# Mutating a minibinder against an SRPBCC domain-containing protein

The target is an SRPBCC domain-containing protein from a Euryarchaeota archaeon.

Target sequence: MAKPAPPHAVVLGDARITIDAIPAQVFEALTNQERLVEWWGDDVRVDAQIGGVYEATLPNRRLEATITTIEGPRKLSFAWPLAKDDRSVVTTVAYGLYPKGPQTAVHVTHHSPEAVAGDWGTMWQQTLELLKSYLETPQPASDG

Starting binder: QSKSAGLTAAERRRRARLRRRRRRFLKRMSPKARRRILRRRRILRKPLRKIFGEDDEEEAAAAQ

Co-folded model of the target and the binder:
Amino acid sequence: MAKPAPPHAVVLGDARITIDAIPAQVFEALTNQERLVEWWGDDVRVDAQIGGVYEATLPNRRLEATITTIEGPRKLSFAWPLAKDDRSVVTTVAYGLYPKGPQTAVHVTHHSPEAVAGDWGTMWQQTLELLKSYLETPQPASDG
Amino acid sequence: QSKSAGLTAAERRRRARLRRRRRRFLKRMSPKARRRILRRRRILRKPLRKIFGEDDEEEAAAAQ
């Protein structure tokens, strides 16, 4: 007998990558708006606390989300409302950061209470690839 | 929490400072690395278009 779908029963995306950086460095790149603007999006706004905003302009779309979990250096989650037809579907994005010696295993999942069309898997995998490329590119001396 | 539809003067200045910081970061990269960074940030365009439909074309049409 089929049960009603529970909240967030649909996995829109589930991507993983290993980055040659320690968890604190990865976490900073995901939560510090001065770092996020270097690799992820434009006009970034982050209030790094539960209930704070997590916003960025990505190609063609502004992400406007609210932080639901933030536990440095391991966890960041945010609620991302997505438009579907004439209503809003609140989805959840969750990053988990796991130490692997000098590296970090990064896992992002994106859950929704219902299906939302699109190739979300590719979107999240490419997001992780941007993060990896940013953190693994030798950087000149930092500002200041 | 800010949920304003419009931008305040303070928010415009904050965004300008972040854009200037990114420009300085990009100027310090080699030309090859800068091109790679800028090109790679665009890799999200295709999956986002597939998810949300129209992107630059829809915004351009709406701006007419």

All structures and binding outcomes here are computed predictions, and none has been measured.

## Step 1: F52L

The binder's Phe52, on its second helix, rests against target Arg61, Trp80, Leu82 and Trp120. Is F52L a gain, a loss or neutral for predicted binding?

A loss, so the starting design remains the running best. The variant cannot be placed reliably on the target. Leucine plausibly fills this tryptophan-lined site less well than a flat aromatic ring does.

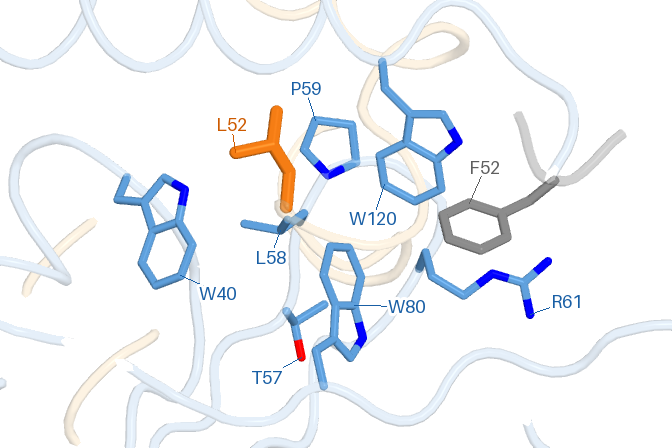
F52L laid onto the earlier pose near target Arg61, Trp80 and Trp120, with the old side chain gray, the new one orange and target residues blue. Here and below, any dashes link polar atoms that lie close in one sampled model; the discussion ignores those that don't recur across predictions.

## Step 2: F25W/A33H/P47S

Binder Phe25, on the first helix, touches target Glu38 and Tyr134. On the second, Ala33 has no steady partner and Pro47 meets target Thr122 and Met123. What would you expect from F25W/A33H/P47S?

Expect much stronger binding; this becomes the running best. Trp25 keeps the same partners, His33 reaches target Thr137 and Pro138, and Ser47 stays on Met123. Added contact surface and a helix freed of proline may both help, but their effects cannot be separated.

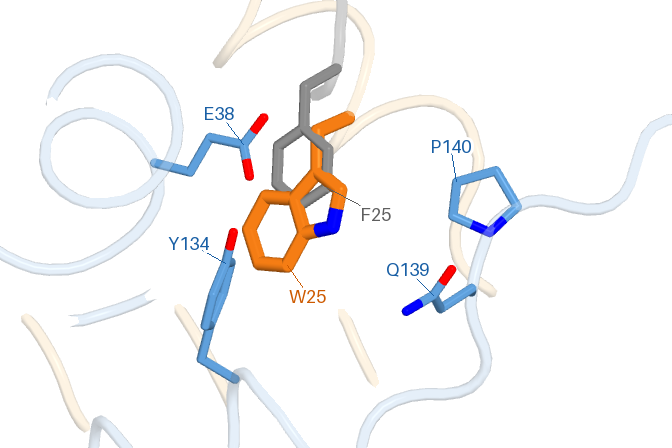
F25W beside target Glu38, Tyr134, Gln139 and Pro140.

## Step 3: E54L/E59D

Neither Glu54, in a binder loop, nor Glu59, on the third helix, holds a steady target contact. Does E54L/E59D strengthen or weaken the modelled association?

It strengthens it, and both mutations are carried forward. Leu54 grazes target Asn60, while Asp59 stays unengaged. Shedding a negative charge near an acidic target may help, though these sparse contacts explain little.

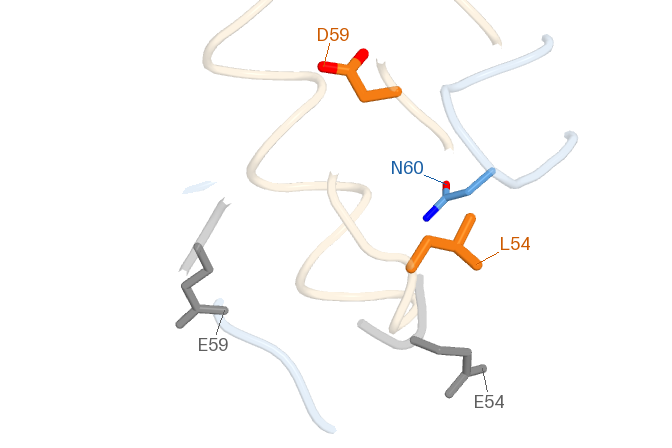
E54L/E59D with target Asn60.

## Step 4: L44I/R49A/I51V

On the binder's second helix, Leu44 touches target Met123, Gln126 and Thr127, Arg49 touches Pro59, and Ile51 lies against Gly118, Asp119, Trp120 and Met123. How would binding shift with L44I/R49A/I51V?

It is predicted to weaken greatly, and the running best stands. The binder adopts a different pose, with Ile44 against target Trp39, Ser133 and Tyr134, and Ala49 and Val51 disengaged. Reshaping one side chain and shortening two probably spoils the helix's fit.

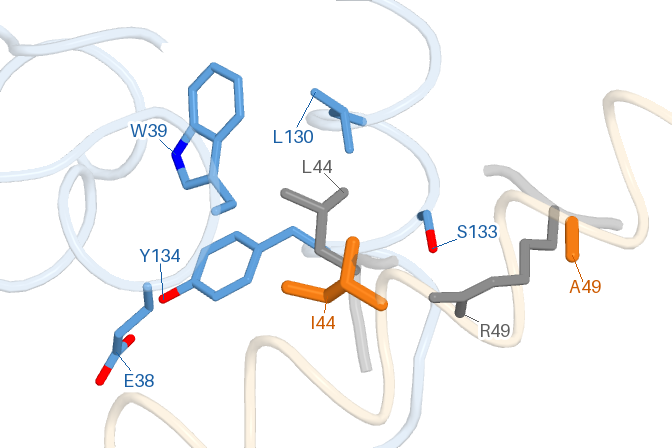
L44I and R49A, with the old binder laid onto the new pose, near target Trp39, Ser133 and Tyr134.

## Step 5: R28L

Arg28, on the binder's first helix, hydrogen-bonds to the backbone of target Ala141. Would you label R28L a gain, a loss or neutral?

Neutral for predicted binding, so it is not kept. Leu28 leans on target Pro140, and that nonpolar contact may offset the lost hydrogen bond.

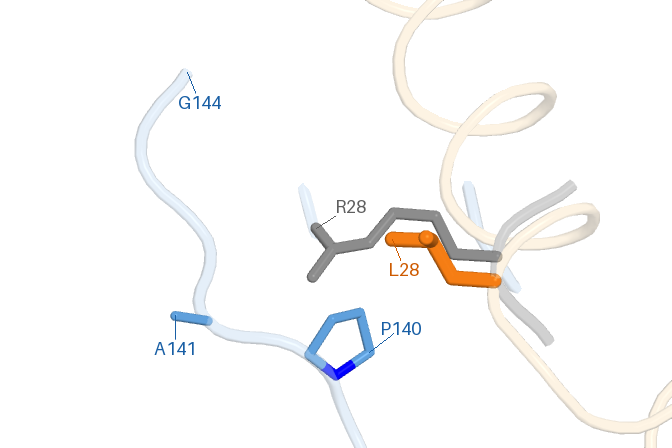
R28L near target Pro140, Ala141 and Gly144.

## Step 6: R22E/L48I

Binder Arg22, on the first helix, touches target Val37 and Glu38 and hydrogen-bonds to the Val37 backbone. Leu48, on the second, sits against target Leu58, Pro59 and Met123. What should R22E/L48I do?

Expect weaker binding; the running best is unchanged. Ile48 keeps the same partners, but Glu22 lies near target Asp42, which loses its salt bridge to binder Arg41. Repulsion between the acids is the likelier cause, although this step does not isolate it.

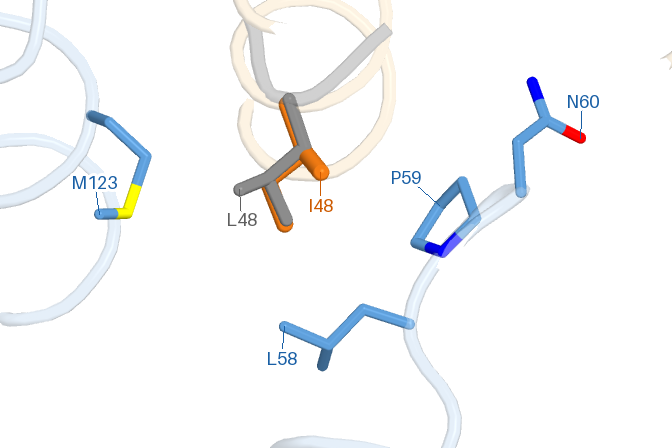
L48I among target Leu58, Pro59 and Met123.

## Step 7: E58D

Glu58, on the binder's third helix, has no lasting contact with the target. Does E58D strengthen or weaken the predicted association?

It does neither and is set aside. Asp58 is also unengaged and carries the same charge, which may explain the tie, even though binder Phe52 loses touch with target Leu82.

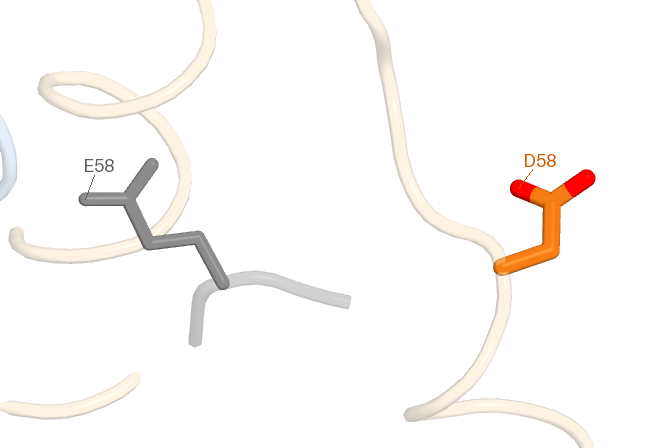
E58D, with the old binder laid onto the new pose and no target residue close enough to draw.

## Step 8: R40M

Arg40, on the binder's second helix, forms a salt bridge with target Glu129, touches Leu130 and hydrogen-bonds to Ser133. How would binding respond to R40M?

It is predicted to stay about level, so Arg40 remains. Met40 lies against the same residues, suggesting that nonpolar contact can replace the polar bonds here.

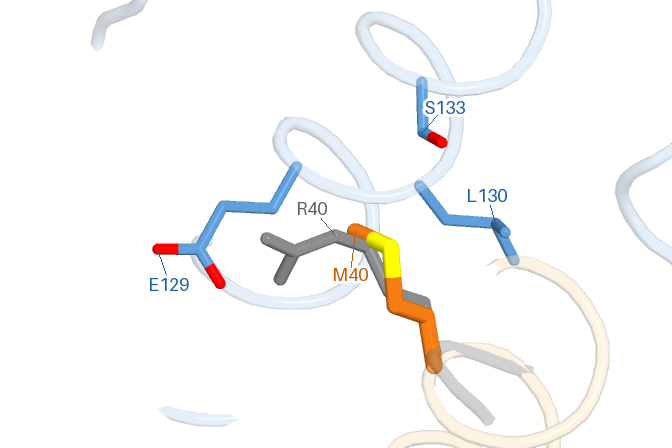
R40M beside target Glu129, Leu130 and Ser133.

## Step 9: S47E

Binder Ser47 touches target Met123 and hydrogen-bonds to Gln126. Does S47E count as a gain, a loss or neutral?

A predicted loss, and serine stays. Glu47 touches target Thr122 and Met123, but gives up the hydrogen bond and comes close to Asp119. Charge repulsion probably contributes.

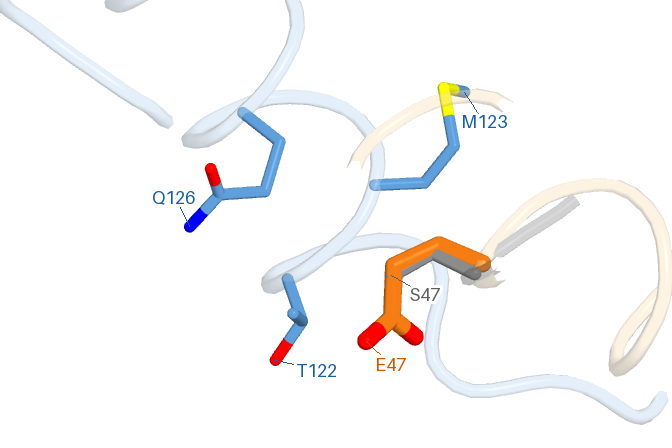
S47E near target Thr122, Met123 and Gln126.

## Step 10: R15K/R36L/R40S

Binder Arg15, on the first helix, forms a salt bridge with target Asp43 and lies near Arg62. On the second, Arg36 brushes target Ser133, and Arg40 engages Glu129, Leu130 and Ser133. What would you expect of R15K/R36L/R40S?

Expect much weaker binding; none of these is kept. Lys15 retains the salt bridge, Leu36 still brushes Ser133, and Ser40 touches Leu130 and hydrogen-bonds to target Gln126. Binder Arg14 also loses target Gln33, Val44 and Arg45. Several small losses may add up, but the contacts identify no single cause.

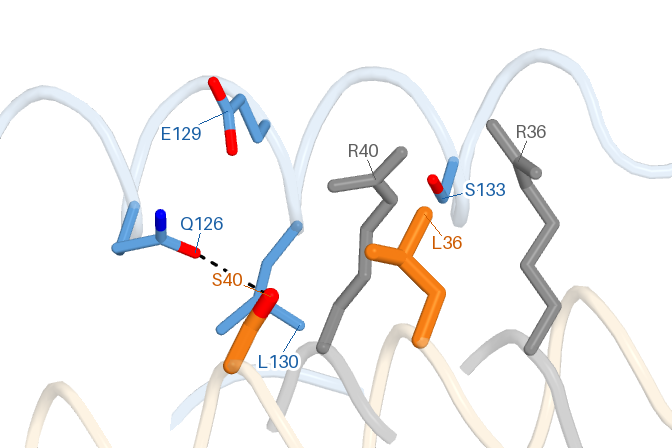
R40S and R36L with target Gln126, Glu129, Leu130 and Ser133.

## Step 11: L18H/R21E/F52Y

On the binder's first helix, Leu18 touches target Glu34 and Val37, and Arg21 forms a salt bridge with Glu34. Binder Phe52 occupies its tryptophan-lined site. Does L18H/R21E/F52Y strengthen or weaken the computed association?

It weakens it sharply, leaving the running best in place. His18 keeps only Val37, Glu21 disengages, and Tyr52 retains only target Arg61. The reversed charge and a hydroxyl in a nonpolar site are both plausible causes.

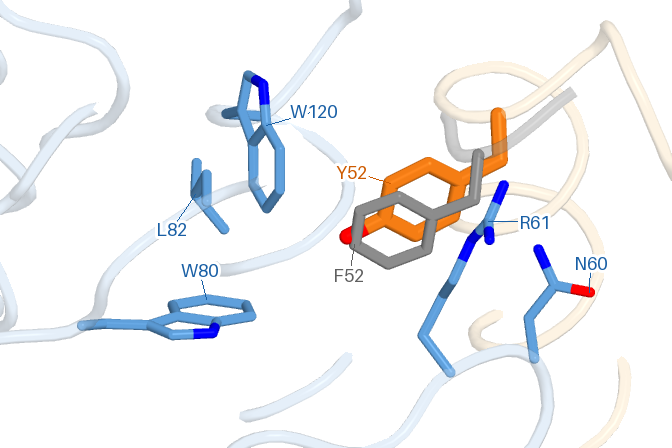
F52Y near target Arg61, Trp80, Leu82 and Trp120.

## Step 12: K3V/M29L/E58D

Binder Met29, in the loop between the first two helices, touches target Thr137. Lys3, near the binder's N-terminus, and Glu58 lack steady partners. Is K3V/M29L/E58D a gain, a loss or neutral?

A predicted gain, making it the running best. Leu29 skims target Thr137 and Pro138, while Val3 and Asp58 remain unengaged. E58D alone is neutral in step 7, which hints at the other mutations, but the contacts do not explain the improvement.

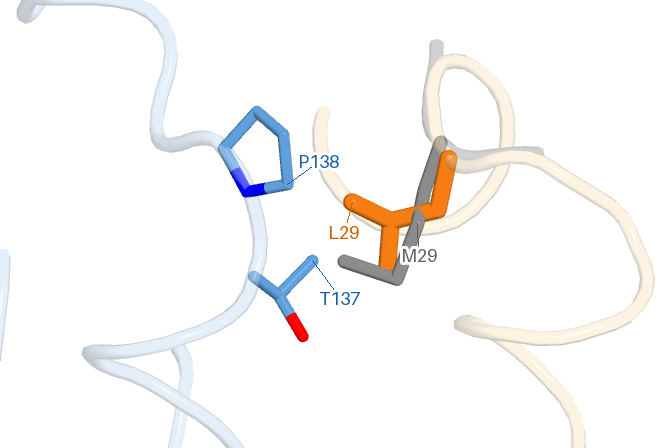
M29L beside target Thr137 and Pro138.

## Step 13: R36K/L48I

Binder Arg36 just reaches target Ser133, and binder Leu48 rests on target Leu58, Pro59 and Met123. How would R36K/L48I shift binding?

Hardly at all, by prediction, so the running best stands. Both conservative replacements keep their contacts. This apparent tolerance of Ile48 supports R22E as the source of the loss in step 6.

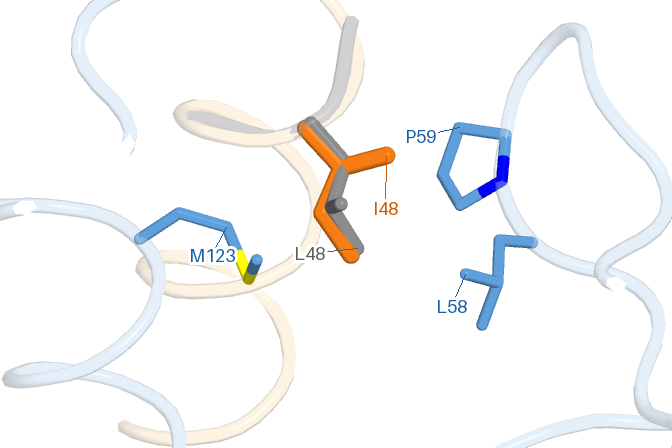
L48I against target Leu58, Pro59 and Met123.

## Step 14: W25F/L38I/R40G

Binder Trp25 touches target Glu38 and Tyr134 and hydrogen-bonds to Gln139. On the binder's second helix, Leu38 has no steady partner, while Arg40 engages target Glu129, Leu130 and Ser133. What should follow from W25F/L38I/R40G?

Expect roughly unchanged binding; the variant is not adopted. Phe25 keeps Glu38 and Tyr134, Ile38 is unengaged, and Gly40 scarcely reaches Leu130. Neither the larger ring nor Arg40 seems essential, though a new contact between binder Arg41 and target Trp39 may compensate.

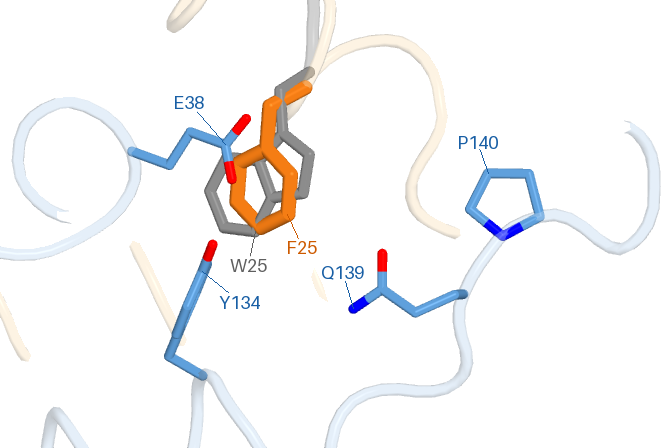
W25F beside target Glu38, Tyr134 and Gln139.

## Step 15: L18S

Binder Leu18 lies against target Glu34 and Val37. Does L18S strengthen or weaken the predicted association?

It strengthens it, and Ser18 joins the running best. The serine touches target Val37 and Asp42 and hydrogen-bonds to the Asp43 backbone. Binder Arg14 trades target Gln33, Val44 and Arg45 for a salt bridge with Asp43. A small polar side chain probably lets the helix settle against this acidic loop.

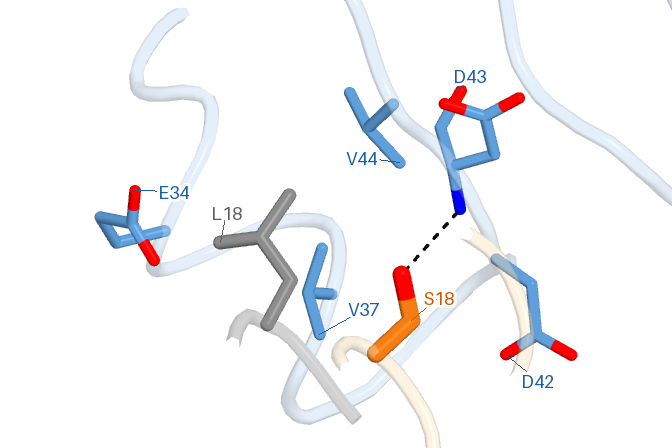
L18S among target Glu34, Val37, Asp42 and Asp43.

## Step 16: R19K

Arg19, on the binder's first helix, forms a salt bridge with target Asp42. How would binding move with R19K?

It is predicted to stay about the same, so Arg19 is retained. Lys19 keeps the bridge, suggesting that either positive side chain serves, although binder Gly53 loses its backbone hydrogen bond to target Asn60.

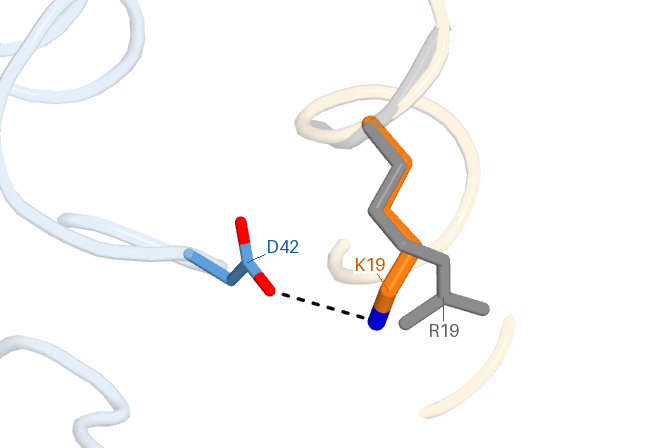
R19K beside target Asp42.

## What the target wants from a binder

The best design overall comes from step 15 and carries K3V/L18S/F25W/M29L/A33H/P47S/E54L/E58D/E59D. It has a confidently modelled interface and is predicted to bind far better than the start.

Final binder: QSVSAGLTAAERRRRARSRRRRRRWLKRLSPKHRRRILRRRRILRKSLRKIFGLDDEDDAAAAQ

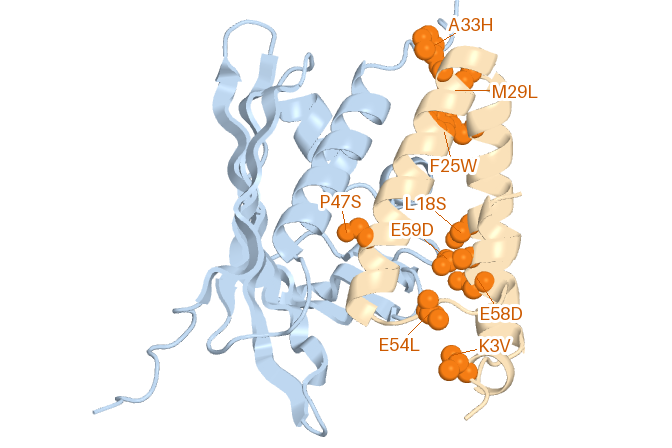
The whole final complex, with the target pale blue, the binder pale orange and side chains that differ from the start as orange spheres.

On the binder's second helix, the predictions favor a nonpolar face. Leu44, Leu48 (or isoleucine) and Ile51 gather around target Met123, and Phe52 meets target Trp80 and Trp120. Binder His33 adds contact with target Thr137 and Pro138, while binder position 40 appears fairly tolerant.

On the first helix, they favor positive side chains at 14, 19, 21 and 22, facing target Glu34, Glu38, Asp42 and Asp43. They also favor a small, hydrogen-bonding serine at 18, and accept either tryptophan or phenylalanine at 25 against target Tyr134.

They argue against glutamate at binder position 47 and leucine at 52. From combined mutations only, they also caution against acids at 21 or 22, tyrosine at 52, and changing 44, 49 and 51, or 15, 36 and 40, all at once.